A proline set among aspartates and arginines marked one end of the binding site on a plasmid stabilization protein from Methylococcaceae. From there the site ran along a mostly helical face to a neighbouring strand. The starting design was a 71-residue minibinder with three helices.

Target sequence: MTKPVRVRPLADTEIDALADYIARDNPHAALRFLEATQQTFDRIREQPGIGSRRYAHLPMLSGLRFWPVEGFEKHLVFYLERENHIDVLRVLHSARNVPMILLNEE

Starting binder sequence: MKKKISVEVLYEIASILEEWVNNGRGPRSLVKYLFDLWRRFKKRFVEENPEAKELVEKRDKEVKELEKKFN

Folding the sequences together gives this model.
Amino acid sequence: MTKPVRVRPLADTEIDALADYIARDNPHAALRFLEATQQTFDRIREQPGIGSRRYAHLPMLSGLRFWPVEGFEKHLVFYLERENHIDVLRVLHSARNVPMILLNEE
Amino acid sequence: MKKKISVEVLYEIASILEEWVNNGRGPRSLVKYLFDLWRRFKKRFVEENPEAKELVEKRDKEVKELEKKFN
Repeated sequence: MTKPVRVRPLADTEIDALADYIARDNPHAALRFLEATQQTFDRIREQPGIGSRRYAHLPMLSGLRFWPVEGFEKHLVFYLERENHIDVLRVLHSARNVPMILLNEE
Repeated sequence: MKKKISVEVLYEIASILEEWVNNGRGPRSLVKYLFDLWRRFKKRFVEENPEAKELVEKRDKEVKELEKKFN
């Protein structure tokens, strides 16, 4: 019925680091973040078109959408809808230089 | 500096793992992270609460069974 989510290795690393960062001050909030992240992936699976296309004009980012982690709105899930799956490319804190990060390979 | 690990937080990790593994929820990487978090938080909790070691190790056996099922 819905497409599966595939999380790319870099996005996995970013989720882990964000969860670890949150857990240092508030372990309970880190668990909420992980649950909210999973719920946000479900929302994207159900409605892939809800994500903002703000950065889709940048080179090599055509089709890119993002949606905030619900309840953790400064954390953004960047994804592409593929034919058979949803490809989660990055999970980034919005205070970072998002355009630069998305275009940088290193 | 760091907040102490409460028994509630520790057991909540196990409950999330049980739900996600049994229902096939969450990407594998998130589930793997939660197993690692269980191990790290369990260690800290037992160090801070040695009297609870036996109880926590009983739950740990259940988590290990979930991990076998996941793998």

All structures and effects here were computed, so each outcome reflects a prediction and not an assay.

At the start, the binder's N-terminal loop and first helix lay against target P27, H28, L31 and E35. Its second helix covered target I15, A19 and L34, and the loop between those helices reached target V7, F41 and D42. Each step edited the working design, meaning the best design up to that point. Edits always refer to binder residues.

Step 1 put S29G and F41W into the second helix: predicted binding went sharply up versus the starting design. Binder S29 had hydrogen-bonded to target D12, which glycine only grazed. Binder F41 had reached target P27 alone, whereas tryptophan spanned A23, P27 and L31. The larger ring plausibly covered this nonpolar patch better, although the edits were not separated. Both were carried forward.

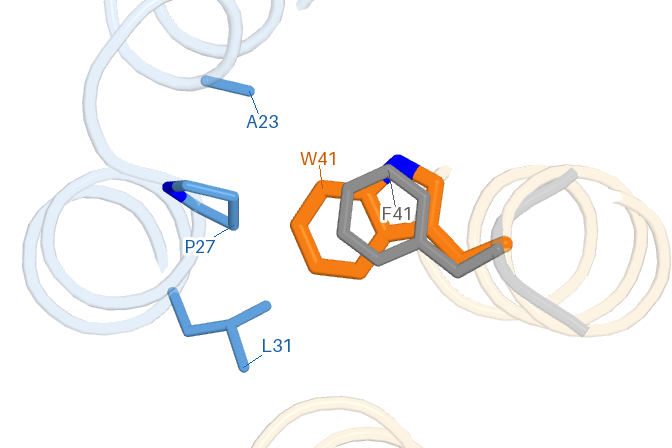
F41W beside target A23, P27 and L31, with the old side chain gray, the new one orange and target residues blue. In every panel, a dashed line is a polar contact in that particular model; some don't hold up in repeat predictions, and the text doesn't count them.

Carrying I5F, E12K and L34A in step 2, the modelled complex appeared far less stable than that of the working design. Binder I5, in the N-terminal loop, had rested on target P27, and binder L34, in the second helix, on target L34. Binder E12, in the first helix, had lain against target L31 and close to E35. Lysine might have been expected to relieve that acidic pairing, but the variant could not be placed reliably, leaving the cause unresolved.

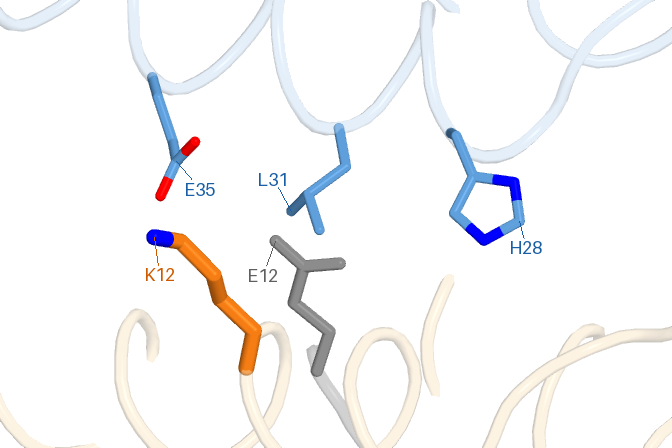
E12K near target H28, L31 and E35.

Against the working design, K4P, V7A and E62L in step 3 were predicted to leave a poorer binder. Loop position 4 only brushed target P27 before and after, and binder positions 7 and 62, in the first and third helices, made no lasting contact. The contacts did not explain the decline.

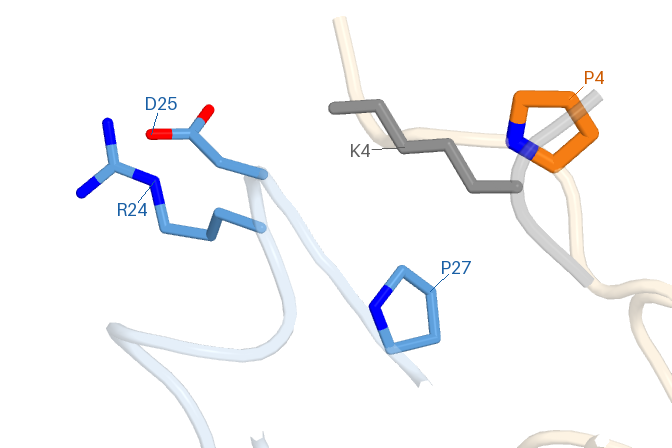
K4P near target R24, D25 and P27.

If the step 4 edits, L30G and L37Q, were made, predicted binding would be severely compromised. In the second helix, binder L30 had sat against target I15 and Q38, while L37 lay at the edge of target L31 and L34. No dependable binding geometry emerged. Removing one leucine side chain and making the other polar probably stripped the helix of nonpolar surface, and glycine may also have loosened it.

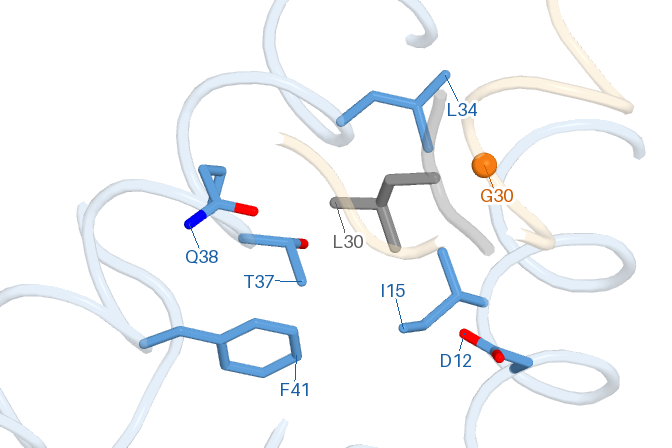
L30G among target I15, L34, Q38 and F41.

With K4Y, P27I and Y33H in place in step 5, predicted binding fell steeply. Binder K4 had been peripheral, but binder P27, in the interhelical loop, had met target V7 and F41. Binder Y33, in the second helix, had lain across target D16, A19, D20 and L34 and hydrogen-bonded to D20. Histidine may have been too short for that role, but the variant's position was too uncertain to tell.

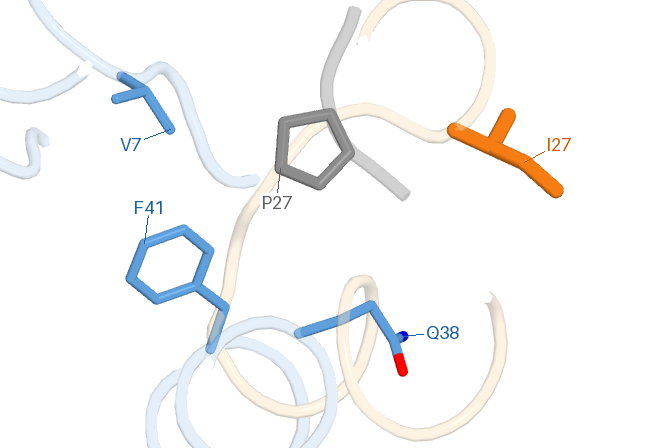
P27I, overlaid on the earlier design's pose, near target V7, Q38 and F41.

Step 6 placed E12K and L37N on the binder: predicted binding went far down versus the working design, without a trustworthy docked structure. Lysine again replaced the glutamate beside target L31 and E35, and asparagine replaced a leucine bordering target L31 and L34. Target R32 had formed a salt bridge with binder E12 in the starting model, so a positive charge here may have traded one repulsion for another.

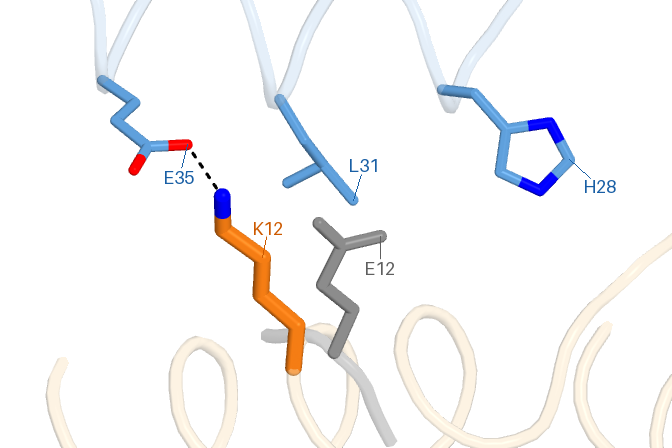
E12K alongside target H28, L31 and E35.

Carrying K4D and W41F in step 7, the predicted complex appeared less stable than that of the working design. Aspartate gave up binder K4's faint touch on target P27. Phenylalanine kept target P27 but lost A23 and L31, and a new contact from binder I16 to L31 did not compensate. This reversal supported tryptophan as the likely source of the gain in step 1, though K4D could have contributed to the drop.

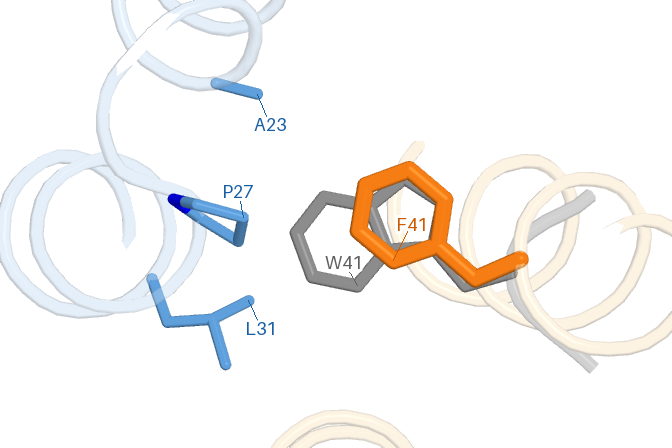
W41F beside target A23, P27 and L31.

Against the working design, K4P and P27Q in step 8 were predicted to yield a better binder. Proline at position 4 made no persistent contact. Glutamine at 27 kept the old proline's contacts with target V7 and F41, added V5, and hydrogen-bonded to the V5 backbone. Its own backbone also bonded to target Q38. Unlike proline, glutamine has a backbone NH and a polar tip, which seemed to suit this junction of strand and helix. Both edits were retained.

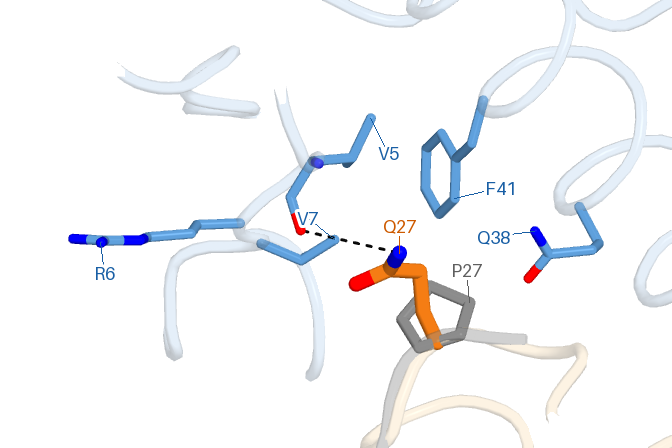
P27Q near target V5, V7, Q38 and F41.

If M1S, K3A and I13V were made, as in step 9, modelled binding would probably be improved. At the N terminus, the previously free position 1 now skimmed target R24. Binder K3 had touched target P27, and alanine added D25 and a backbone-to-backbone hydrogen bond with R24. Smaller residues may have let this loop settle closer. In the first helix, valine preserved isoleucine's contact with target L31, which binder I16 now also reached, while binder W41 lost target A23. All three edits entered the working design.

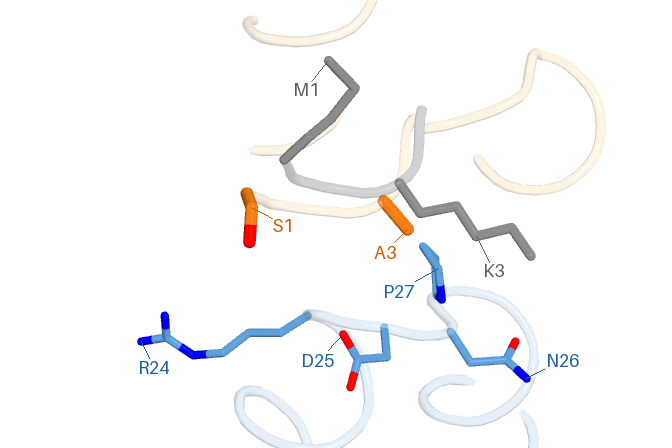
K3A and M1S beside target R24, D25, N26 and P27.

With R25S and Q27S in the interhelical loop in step 10, predicted binding stayed about level. Position 25 lost its salt bridge to target D42. Serine at 27 gave up target V5 and V7 but kept F41 and the backbone bond to Q38, and binder L30 lost target I15. The salt bridge and strand contacts therefore seemed dispensable. The working design was unchanged.

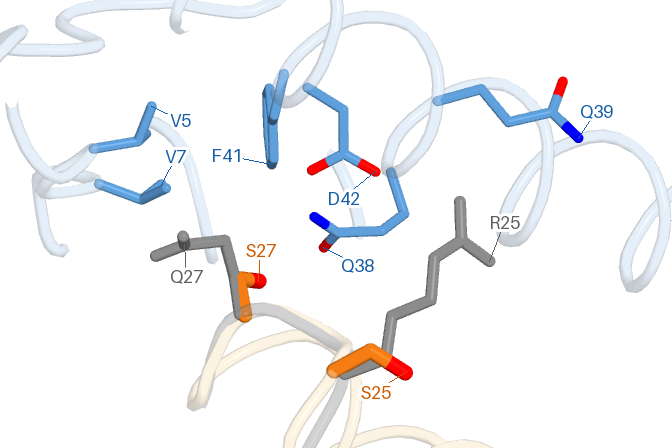
Q27S and R25S near target V5, V7, Q38, F41 and D42.

Step 11 introduced V9L, G29L and L30W: predicted binding went far down versus the working design. In the first helix, leucine at 9 still met target P27 and H28. Leucine at 29 pressed against the charged target D12, which glycine had hardly reached. Tryptophan at 30 kept target I15 and F41 but exchanged Q38 for T37. Binder A3, I5 and Q27 each lost an interaction, and binder E19 approached the like-charged target E35, suggesting that the added bulk shifted the whole binder.

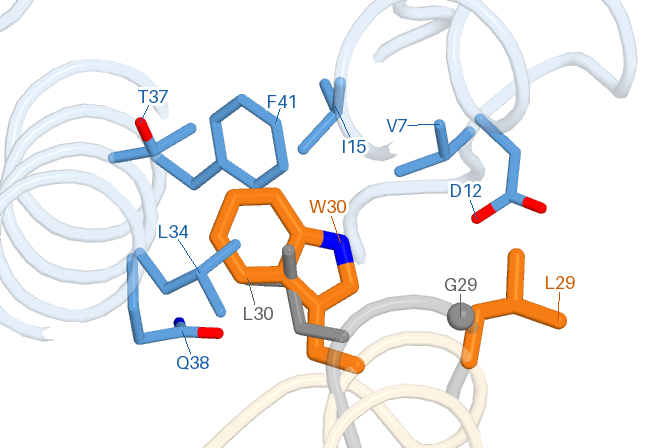
L30W and G29L near target D12, I15, T37, Q38 and F41.

Carrying I16H and L30G in step 12, the computed complex appeared much less stable than that of the working design. Histidine in the first helix kept target L31 but lost E35. Glycine at 30 abandoned target I15, Q38 and F41 altogether, and a new salt bridge from binder R25 to target E35 did not make up the loss. Together with steps 4 and 11, this suggested that position 30 needed a medium-sized nonpolar side chain.

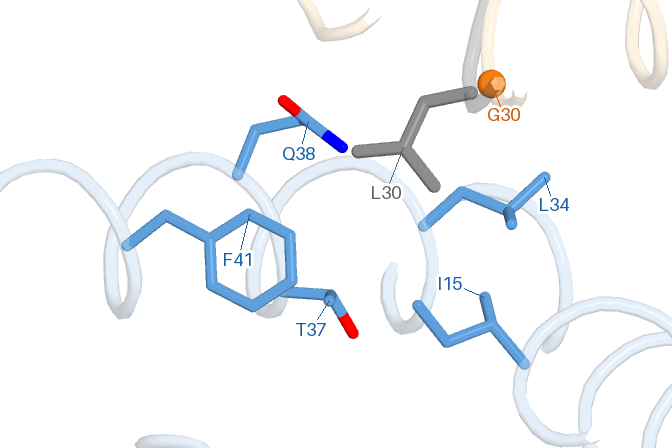
L30G near target I15, Q38 and F41.

Against the working design, G26T, Y33V and L34R in step 13 were predicted to produce a far poorer binder. Threonine in the interhelical loop leaned more fully on target Q38 than glycine had. Valine at 33 kept target D16 and L34 but lost A19 and D20, including both hydrogen bonds to D20. Arginine at 34 still met target L34 and bonded to the L31 backbone, but brought a charge to a nonpolar patch. That mismatch and the missing tyrosine were both plausible causes.

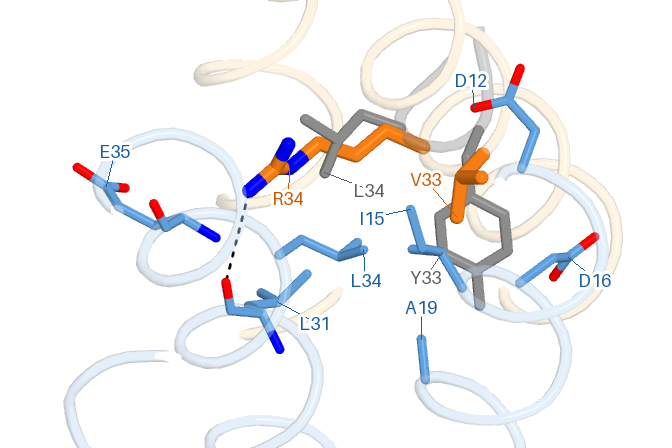
Y33V and L34R near target D16, A19, L31 and L34.

If P4E and R40Q were made, as in step 14, predicted binding would be essentially untouched. Position 4 stayed at the fringe of target P27. Glutamine at 40, in the second helix, lost the salt bridge to target D20, and binder Q27 lost its bond to target V5. Neither interaction seemed essential, but the edits were not adopted.

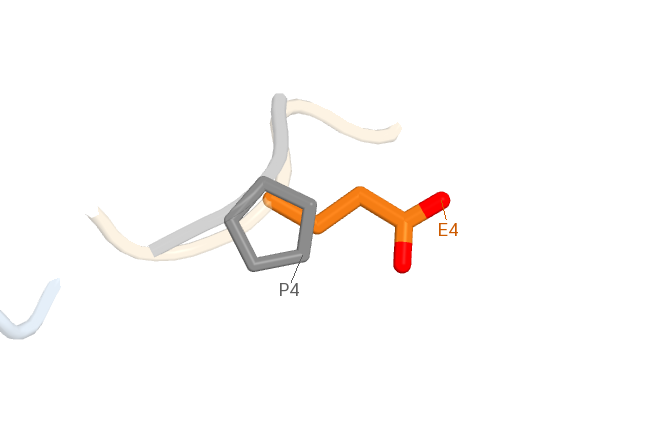
P4E, with no target residue close enough to be drawn.

With I5V, E12R and Q27I in place in step 15, predicted binding fell heavily, and the binder found no credible placement. The edits shortened a contact with target P27, reversed the charge that had paired with target R32, and removed the polar tip facing target V5. Every variant with a positive residue at binder position 12 had fared badly, consistent with repulsion from R32, although each carried other edits.

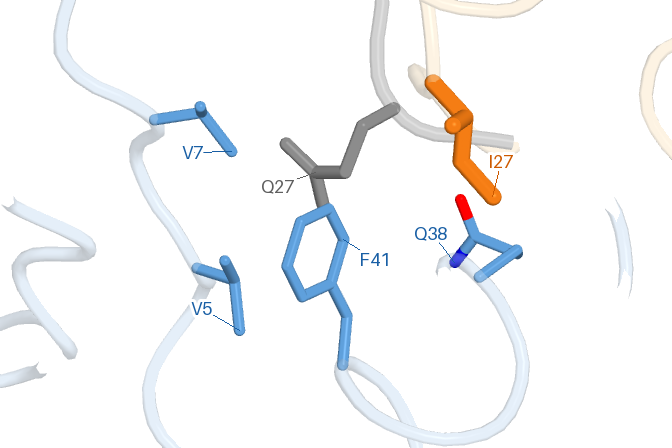
Q27I, overlaid on the earlier design's pose, near target V5, V7, Q38 and F41.

Step 16 put W20Y and Q27G on the binder: predicted binding went down versus the working design. Tyrosine in the first helix kept target Q38 but lost E35. Glycine at 27 retained only a glancing contact with Q38, and binder L30 slid from target I15 and F41 toward L34. Since serine at 27 had been tolerated, the smaller ring or the loss of coverage over target F41 may have mattered more than the missing strand contacts.

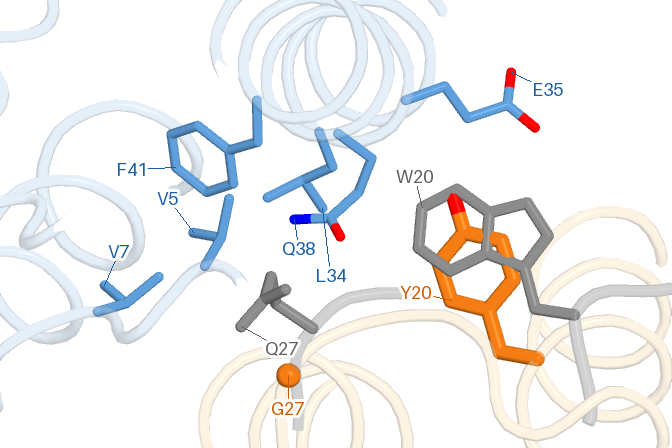
Q27G and W20Y near target V5, V7, E35, Q38 and F41.

Carrying Q27Y, G29Y and L34P in step 17, the modelled complex appeared far less stable than that of the working design, and its arrangement was uncertain. Large rings replaced the glutamine beside target V5, V7 and F41 and the glycine beside target D12. Proline replaced the leucine facing target L34 and may have distorted the second helix. Crowding by either ring was also possible.

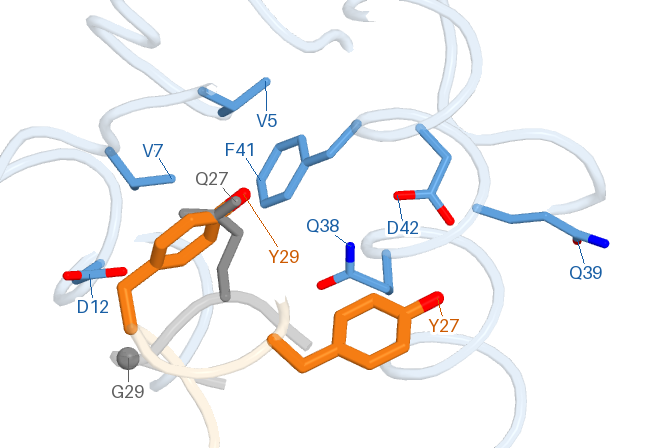
Q27Y and G29Y, overlaid on the earlier design's pose, near target V5, V7, D12 and F41.

Against the working design, R25M and L34E in step 18 were predicted to leave a weaker binder. Methionine lost the salt bridge to target D42, and binder Q27 lost its bond to target V5, but both losses had been tolerated in step 10. Glutamate at 34 made only marginal contact with target L31 and L34. Replacing a leucine-to-leucine contact with a charge was thus the likelier cause.

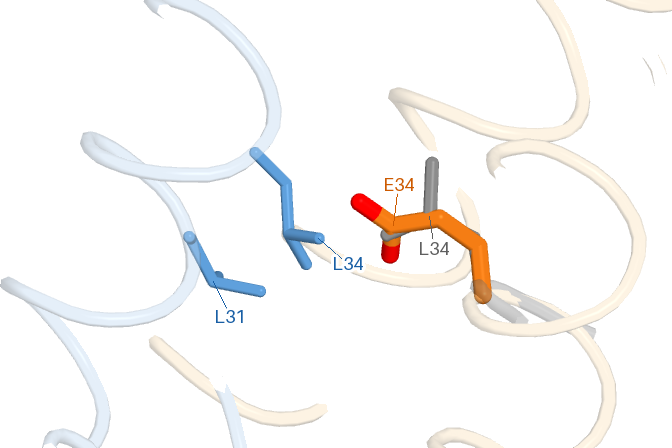
L34E beside target L31 and L34.

The best design overall was that of step 9, which combined M1S, K3A, K4P, I13V, P27Q, S29G and F41W. Its interface was modelled with confidence, and it was predicted to bind far better than the starting design.

Final binder sequence: SKAPISVEVLYEVASILEEWVNNGRGQRGLVKYLFDLWRRWKKRFVEENPEAKELVEKRDKEVKELEKKFN

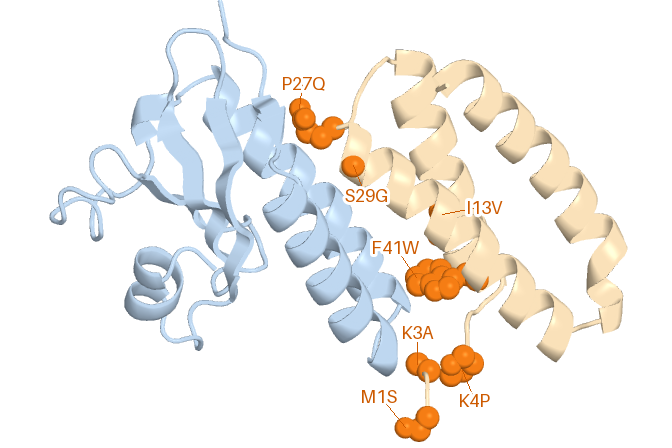
The final complex, with the target pale blue, the binder pale orange and side chains that differ from the start as orange spheres.

Although no edit was tested alone, the predictions favored a binder that covered the target's nonpolar patches with closely fitted side chains. They favored tryptophan at binder position 41 over target P27 and L31, supported by aliphatic residues at 5, 9, 13 and 16. They also favored leucine at 30 against target I15, Q38 and F41, leucine at 34 against target L34, and tryptophan at 20 across target E35 and Q38.

Among polar interactions, the predictions favored binder Y33 bonded to target D20 and binder E12 paired with target R32. They suited glutamine or serine at 27, with a backbone bond to target Q38, and a small residue at 3, with a backbone bond to target R24. The salt bridges from binder R25 and R40 appeared optional. The changes to avoid, on these predictions, were a positive charge at binder position 12, bulk at 29, glycine or tryptophan at 30, a smaller side chain at 33, charge, alanine or proline at 34, and a polar residue at 37.